Designing a Helical Minibinder for CheW

An arginine on a loop was the landmark of this site, with four side chains of the starting binder gathered around it. It belonged to the target, the chemotaxis protein CheW from Bacillota, and the binder was a helical protein of 81 residues. Every structure here was modelled, and every verdict on binding was a prediction drawn from those models, with nothing measured.

The target sequence: MSNELVTENKVIVFQLKDEEFAVSVQQVGGIERMVTITRVPNTADFVKGVINLRGVVTPIIDLRTRLGIEESPYNESTRIIIVNLEEMEVGLIVDAANDVMDIPSTVIEPAPEVIGAVNADYIDGVAKLDNRLLILLDLKKVLTNEEIGELKMVEGQ

The starting design: SRRRRRRRRLYRQMRRILRRLGRLARRIVRRGRYTERDAREYDRLWRRFRRLLRRYGPPRAGRLMKEFHKYQRIILEYMIR

Predicted starting complex, target first:
Amino acid sequence: MSNELVTENKVIVFQLKDEEFAVSVQQVGGIERMVTITRVPNTADFVKGVINLRGVVTPIIDLRTRLGIEESPYNESTRIIIVNLEEMEVGLIVDAANDVMDIPSTVIEPAPEVIGAVNADYIDGVAKLDNRLLILLDLKKVLTNEEIGELKMVEGQ
Amino acid sequence: SRRRRRRRRLYRQMRRILRRLGRLARRIVRRGRYTERDAREYDRLWRRFRRLLRRYGPPRAGRLMKEFHKYQRIILEYMIR
């Protein structure tokens, strides 16, 4: 009937294994297909290396590994979501990029306390929409300030 | 004041970026696909807008950001395809 009190959140919906996740487009710069990643030694397991994205050296992390989700081999659906974290561009490997959509704030529920595959500390909430369950990630919680600092060292080199 | 003049200049520069982003979005929609040339232009606009936004002051930029994300969403939908 009326949506006067509804606010909407623009998100990118992506796949990690059997679950759909979402992040705010406010943090997103773009979505890229997989390219060859140049490995950087002596980094955490989730740091896969760097790419040269149109002249910008961009650190790449595997979001599956960072969240404790089993990696599967890259395929035609695999994507890199480019995000801006603390003035650094970082690429996040995901199994697929499924959608760009608006999520009404009224369908967002608090993250459950029950520990599942993903640490509840990384989750802003969950949304049930169109027979889909979306796990809303807060990327600022996923990477610690120390980890962001280490990626900046990799980027600058 | 000098601060107000600086902010007005930044606002105008950000408005120019938004107009270019709008034109880019329309071209992509008309063509029906996202090309490498579009990606280079988009990257320049996104990075420039971010730098200007930082200087302008994000809390004061609500309408500018809303317009940016409007055009960005259109382009992102083609990036997914």
């Amino acid at each position: 009937m009326s949506n006067e009190l509804v606010t909407e959140n623009k998100v990118i919906v992506f796949q990690l294994k059997d679950e759909e996740f979402a992040v705010s487009v406010q943090q997103v710069g773009g979505i890229e297909r997989m390219v060859t990643i140049t490995r950087v030694p002596n980094t955490a397991d989730f740091v896969k290396g760097v790419i040269n994205l149109r002249g910008v050296v961009t650190p790449i992390i595997d979001l599956r590994t960072r969240l404790g989700i089993e990696e599967s081999p890259y395929n035609e659906s695999t994507r890199i979501i480019i995000v801006n974290l603390e003035e650094m561009e970082v690429g996040l490997i995901v199994d697929a990029a499924n959608d760009v959509m608006d999520i009404p704030s009224t369908v967002i529920e608090p993250a459950p306390e029950v520990i599942g595959a993903v640490n509840a500390d990384y989750i802003d909430g969950v949304a049930k929409l169109d027979n889909r369950l979306l796990i809303l990630l807060d990327l600022k919680k996923v990477l610690t300030n120390e980890e962001i600092g280490e990626l900046k060292m990799v980027e600058g080199q | 004041s000098r601060r107000r003049r600086r902010r007005r200049r930044l606002y105008r520069q950000m408005r120019r970026i938004l107009r270019r982003l709008g034109r880019l979005a329309r071209r992509i929609v008309r063509r029906g696909r996202y090309t490498e040339r579009d990606a280079r232009e988009y990257d320049r606009l996104w990075r420039r807008f971010r730098r200007l936004l930082r200087r302008y002051g994000p809390p004061r930029a609500g309408r500018l950001m809303k317009e940016f994300h409007k055009y960005q969403r259109i382009i992102l939908e083609y990036m997914i395809r």

That arginine was CheW's Arg54, not to be confused with the binder's own Arg54. The binder's second helix ran from it toward CheW's Asn84, Glu87 and Glu89, while the third helix covered a largely hydrophobic patch around CheW's Val25, Ile31 and Val100. All substitutions were in the binder. Each mutant was made from the best design so far, the incumbent, and its substitutions were carried forward only if it beat that design.

Mutant 1. We began in helix 2 with W46D, replacing a tryptophan that lay against CheW's Val28, Gly29, Asn84 and Glu89. The mutant was predicted to bind far worse than the starting design. The aspartate kept none of that packing and brought a negative charge close to the target's Glu89, so lost surface and repulsion probably both contributed.

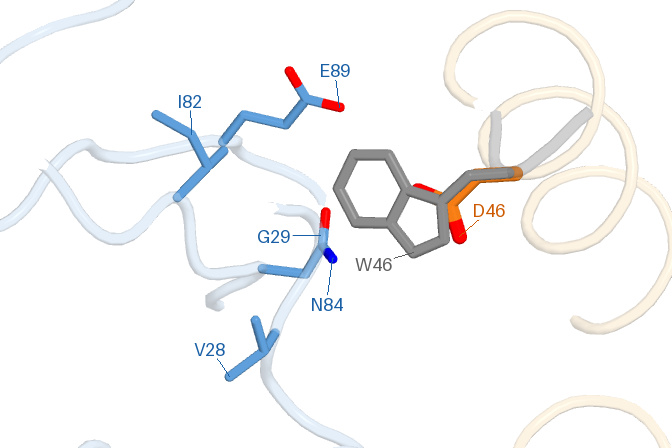
W46D, with the old side chain in gray, the new one in orange, and CheW's Val28, Gly29, Ile82, Asn84 and Glu89 in blue. Each close-up shows one of several predicted models, with close polar atoms joined by dashes; the text goes by what most predictions agree on, which may be fewer bonds.

Mutant 2. E77R/M79K/I80V changed the end of helix 3, where Glu77 touched CheW's Val100, Met79 its Gly30 and Ile31, and Ile80 its Ile31, Ala97, Asp99 and Val100. As modelled, this was a far worse binder than the incumbent. It could not be placed reliably on the target, leaving no new contacts to read. Adding positive charge and trimming hydrophobic surface may have spoiled the fit, but no single substitution could be blamed.

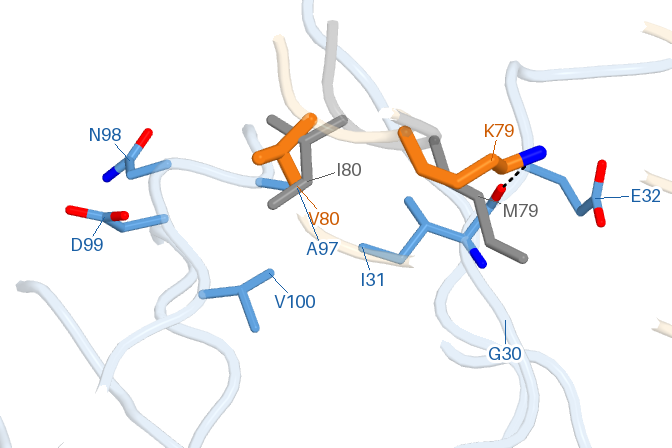
I80V and M79K, with target residues including Gly30, Ile31, Ala97 and Val100.

Mutant 3. R73F removed a helix 3 arginine that formed a salt bridge with CheW's Asp102, touched its Val100 and hydrogen-bonded to that valine's backbone. Relative to the incumbent, predicted binding was essentially unchanged. The ring settled against the target's Lys10, Val100 and Met101, suggesting an even trade of polar bonds for packing.

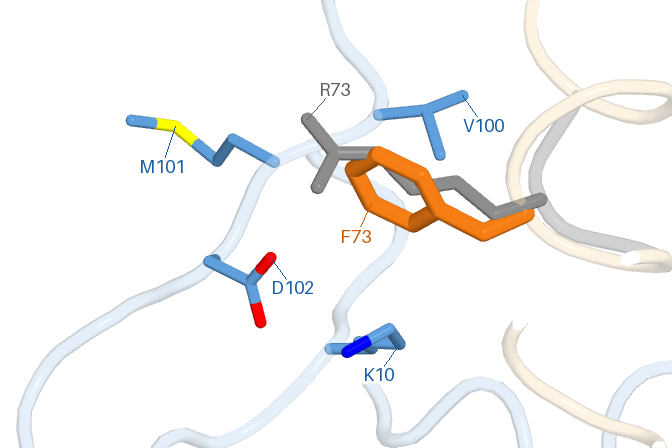
R73F beside CheW's Lys10, Val100, Met101 and Asp102.

Mutant 4. M79N put a small amide where methionine had rested on CheW's Gly30 and Ile31. The mutant was expected to bind about equally well. Asn79 still touched the target's Ile31 and hydrogen-bonded to its backbone, which may have made up for the smaller surface.

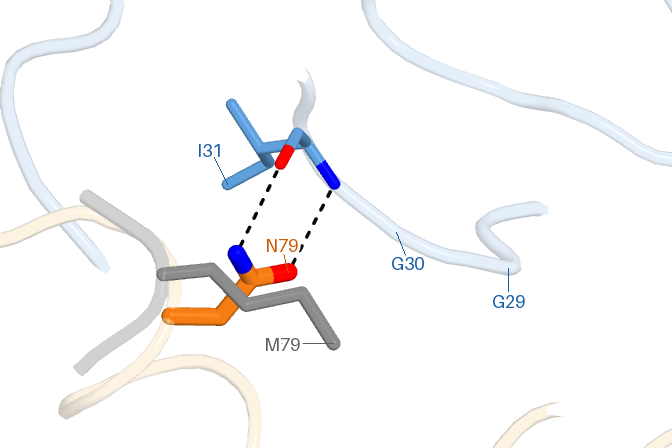
M79N beside CheW's Gly29, Gly30 and Ile31.

Mutant 5. H69F, earlier in helix 3, replaced a histidine lying against CheW's Val25 and Gln26. By prediction, this was a worse binder than the incumbent. Phe69 kept only the target's Gln26. Since mutant 4 had lost the same valine contact without penalty, the contacts did not really explain the decline.

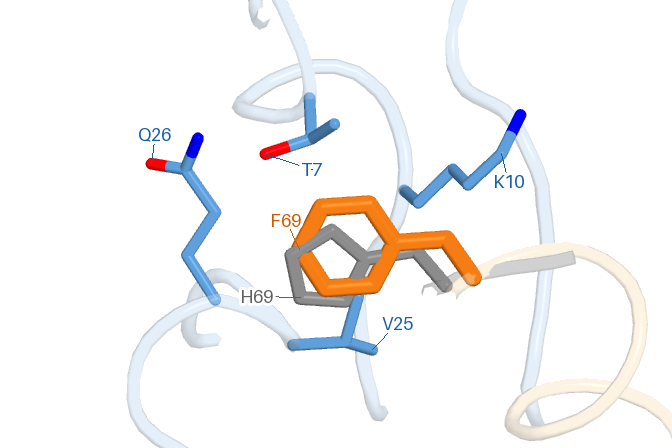
H69F with CheW's Thr7, Lys10, Val25 and Gln26.

Mutant 6. R40W changed a helix 2 arginine that leaned on CheW's Arg54. Computed binding improved, and this mutant became the incumbent. Trp40 lay against the same target arginine, while the binder's Arg47 gained hydrogen bonds to the backbone of CheW's Leu53 and Arg54. The likely reason was that two positive charges no longer sat together, and an electron-rich indole makes a good partner for a guanidinium group.

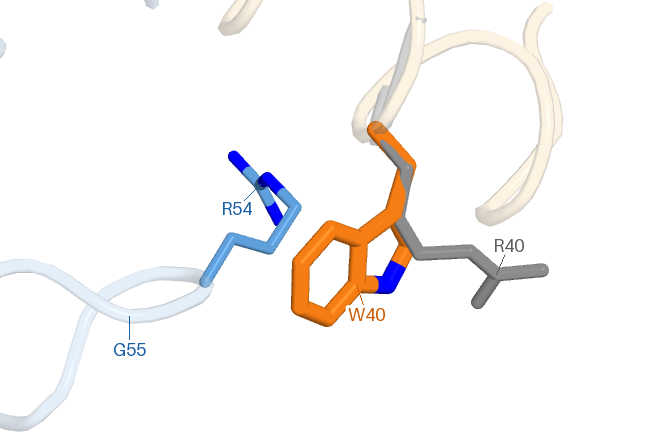
R40W beside CheW's Arg54 and Gly55.

Mutant 7. R54Y altered the binder's own Arg54, which now only grazed CheW's Glu87. The mutant was predicted to bind about as well as the incumbent. The tyrosine rested against that glutamate, but this contact apparently mattered little.

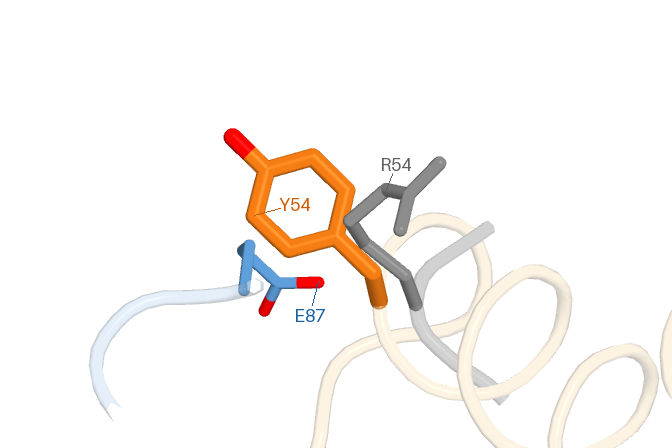
The binder's R54Y beside CheW's Glu87.

Mutant 8. R50M/H69N/R73Y spanned both helices. Arg50 had bonded to CheW's Asn84 and Glu89, His69 had touched its Gln26, and Arg73 had met its Lys10, Val100 and Asp102. In the model, this was about as good a binder as the incumbent. Met50 scarcely reached the target's Asn84, Asn69 shifted to its Val25, and Tyr73 covered its Lys10, Val100 and Met101, adding a backbone hydrogen bond. Gains and losses may have cancelled.

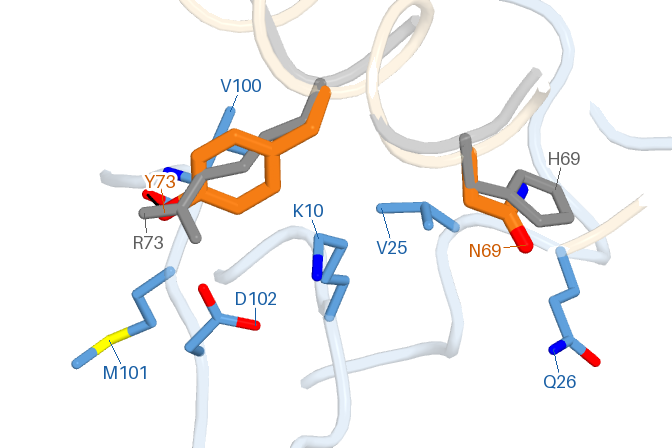
R73Y and H69N, with CheW's Lys10, Val25, Gln26, Val100, Met101 and Asp102.

Mutant 9. W46Y returned to the tryptophan spanning CheW's Val28, Gly29, Asn84 and Glu89. Against the incumbent, predicted binding held roughly steady. Tyr46 kept only the target's Gly29, and the binder's Arg50 lost its salt bridge. Set beside the aspartate of mutant 1, this suggested that an uncharged aromatic ring mattered more than each individual contact.

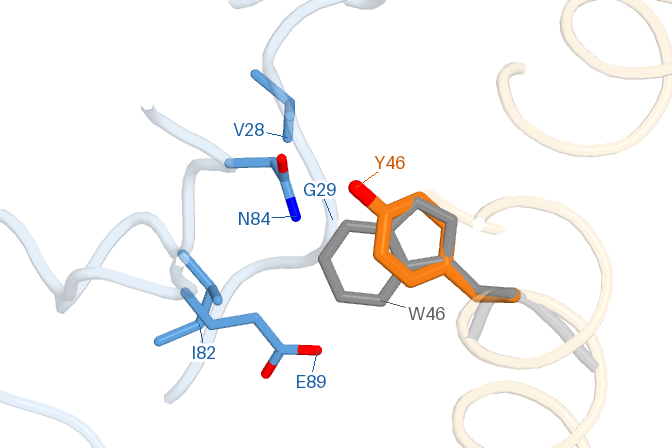
W46Y with CheW's Val28, Gly29, Ile82, Asn84 and Glu89.

Mutant 10. R50S/L76I/M79S replaced the arginine bonded to CheW's Asn84 and Glu89, the leucine nestled among its Ile12, Val25, Gly30, Ile31 and Val100, and the methionine on its Gly30 and Ile31. The mutant was computed to bind far worse. Both serines fell nearly out of contact, and Ile76 reached only the target's Ile12 and Ile31. Thinner coverage of the hydrophobic patch was a plausible cause, though the three effects could not be separated.

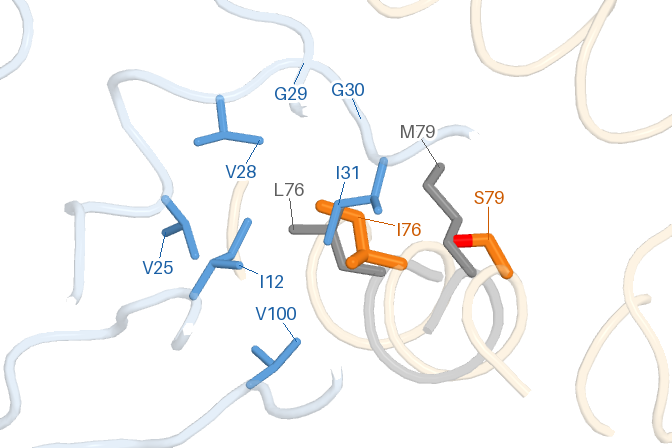
L76I and M79S, with target residues including Ile12, Val25, Gly30, Ile31 and Val100.

Mutant 11. A39Q/R50K/E77W changed an alanine against CheW's Arg54, the arginine at its Asn84 and Glu89, and the glutamate on its Val100. This was a far worse predicted binder than the incumbent. Yet all three new residues kept those partners, and Gln39 added a hydrogen bond to the target's Glu32. The cost may have been indirect, since the binder's Glu36 and Arg47 both lost bonds to CheW's Arg54.

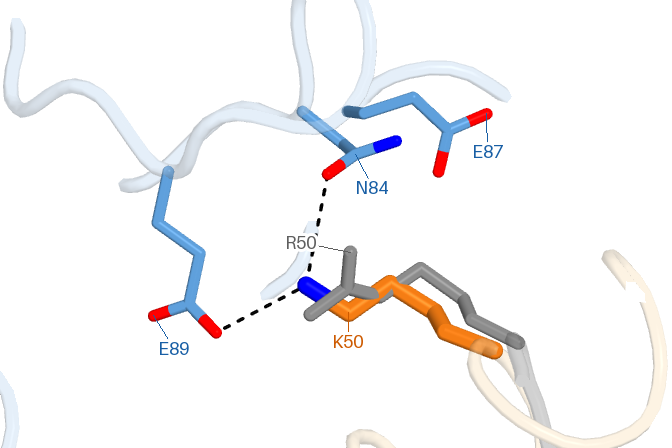
R50K beside CheW's Asn84, Glu87 and Glu89.

Mutant 12. R47Q/R54I/R73N removed three binder arginines. Arg47 had linked the backbone of CheW's Leu53 and Arg54 with its Val56 and Glu89; the other two had respectively brushed its Glu87 and met its Lys10, Val100 and Asp102. Modelled binding deteriorated sharply. Gln47 made just a hydrogen bond to the target's Glu89, Ile54 had no lasting partner, and Asn73 touched only the target's Lys10. Losing reach and positive charge together, opposite acidic residues, probably accounted for the drop.

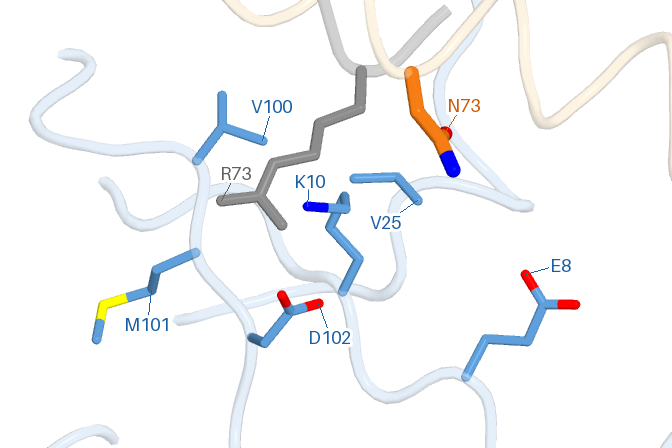
R73N, with target residues including Lys10, Val100, Met101 and Asp102.

Mutant 13. E77Q neutralized the glutamate resting on CheW's Val100. The mutant was expected to bind about equally well. Glutamine made the same contact, which apparently did not depend on a negative charge.

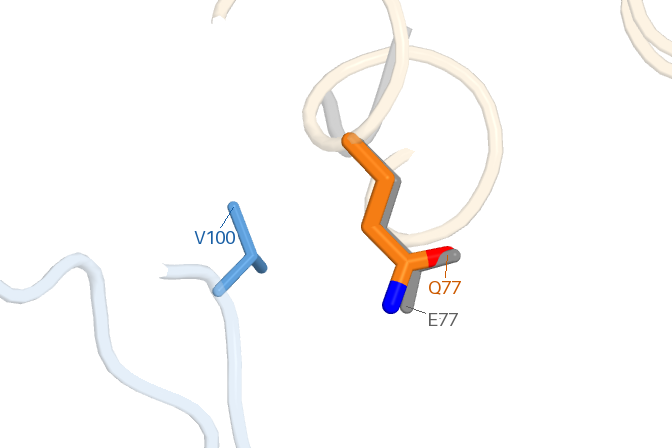
E77Q beside CheW's Val100.

Mutant 14. Y42N/H69L/R73E replaced a helix 2 tyrosine that touched and hydrogen-bonded to CheW's Gly29, the histidine on its Gln26, and the arginine paired with its Asp102. As computed, this was a worse binder than the incumbent. Asn42 kept the hydrogen bond, and Leu69 met the target's Val25 and Gln26. Glu73 paired with CheW's Lys10 but sat near its Asp102. That repulsion may have contributed, as may the loss of the bonds from the binder's Arg47 to the target backbone.

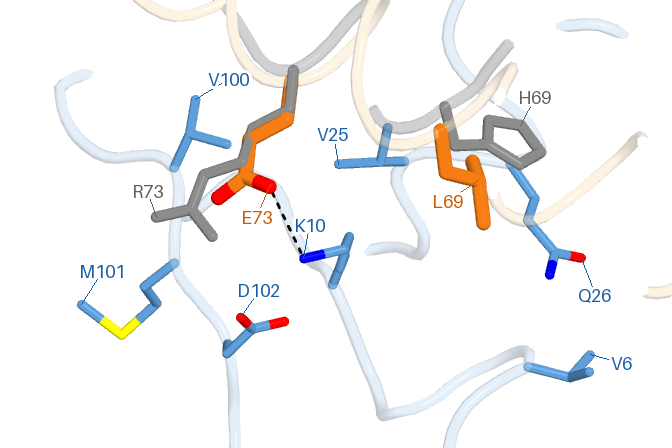
R73E and H69L, with target residues including Lys10, Val25, Gln26 and Asp102.

Mutant 15. Y42H/R73Y/E77Q changed the tyrosine on CheW's Gly29, the arginine at its Lys10, Val100 and Asp102, and the glutamate on its Val100. Predicted binding improved, and all three substitutions joined R40W in the new incumbent. His42 hardly met the target, Gln77 stayed on the valine, and Tyr73 lay across CheW's Lys10, Val100 and Met101 while hydrogen-bonding to the backbone of its Asp102. That tyrosine was a tempting explanation, but E77Q alone had been neutral, and neither of the other substitutions was tested singly, so the credit belonged to the combination.

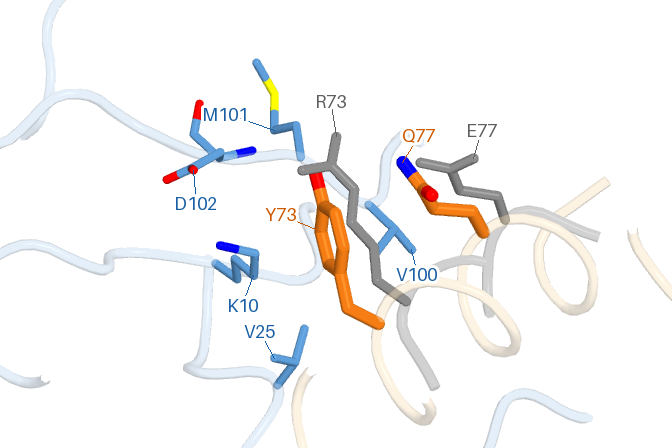
R73Y and E77Q, with CheW's Lys10, Val25, Val100, Met101 and Asp102.

Mutant 16. L76F enlarged the leucine now sitting among CheW's Val25, Val28, Gly30, Ile31 and Val100. The mutant was predicted to bind about as well as the incumbent. The ring gained the target's Ile12 and Gly29 but gave up its Gly30 and Ile31, so the patch seemed to accept extra bulk without rewarding it.

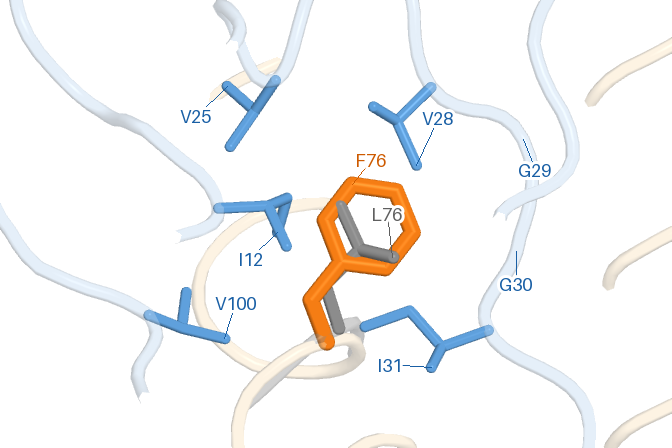
L76F, with target residues including Ile12, Val25, Val28, Ile31 and Val100.

Mutant 17. D43E lengthened the helix 2 aspartate that formed a salt bridge with CheW's Arg54. In the model, this was a worse binder than the incumbent. Glu43 kept the bridge but approached the target's Glu32, and the binder's Arg47 lost both hydrogen bonds to the loop backbone. One extra methylene probably brought like charges too close and disturbed the local fit.

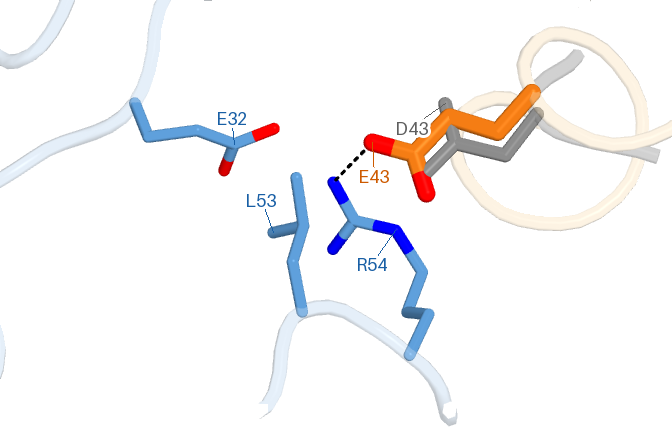
D43E beside CheW's Glu32, Leu53 and Arg54.

Mutant 18. K66R exchanged a helix 3 lysine that had no consistent contact with CheW. Relative to the incumbent, computed binding stayed about the same. The arginine found no lasting partner either, presumably leaving the interface as it was.

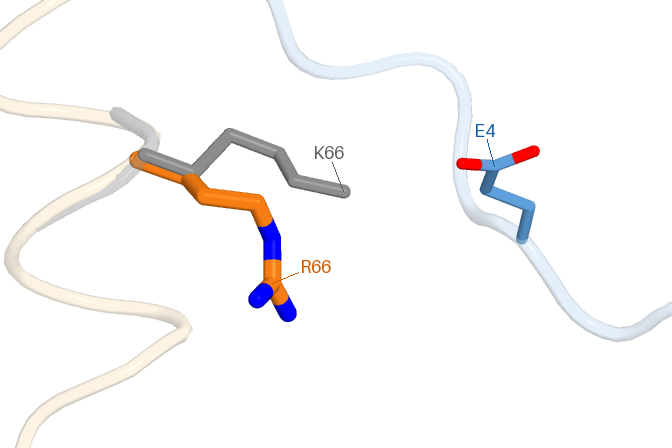
K66R with CheW's Glu4.

The best design overall was mutant 15, carrying R40W/Y42H/R73Y/E77Q. It was predicted to bind far better than the start, with a confidently modelled interface.

Its sequence: SRRRRRRRRLYRQMRRILRRLGRLARRIVRRGRYTERDAWEHDRLWRRFRRLLRRYGPPRAGRLMKEFHKYQYIILQYMIR

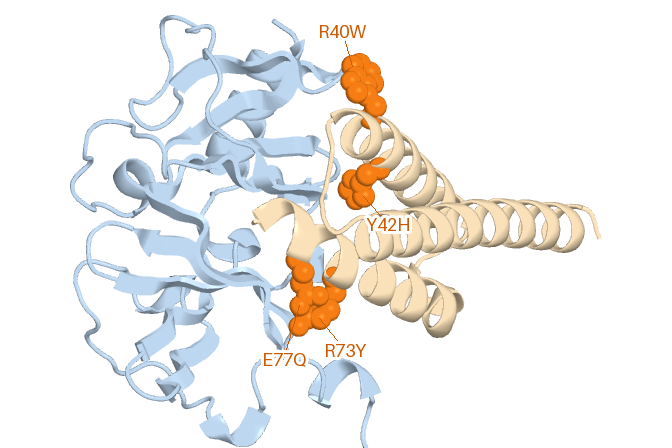
The whole final complex, with CheW in pale blue, the binder in pale orange, and the side chains of R40W/Y42H/R73Y/E77Q as orange spheres.

So what did CheW want from a binder? Around the target's Arg54, the predictions favored tryptophan over arginine at binder position 40 and aspartate over glutamate at 43, both shown by single substitutions. The binder's Glu36, small Ala39 and long Arg47 completed that cluster, though none was tested alone. Position 46 did well with either tryptophan or tyrosine.

On helix 3, the predictions favored hydrophobic cover for CheW's Ile31 and Val100 patch, with leucine or phenylalanine at binder position 76, supported by Ile80 and by methionine or a hydrogen-bonding asparagine at 79. Position 73 accepted arginine or an aromatic ring, with tyrosine in the best combination. The models argued against an acid at 46 and phenylalanine at 69. Less certainly, because those substitutions came in groups, they also argued against an acid at 73, added positive charge at the end of helix 3, and shortening several interface side chains at once.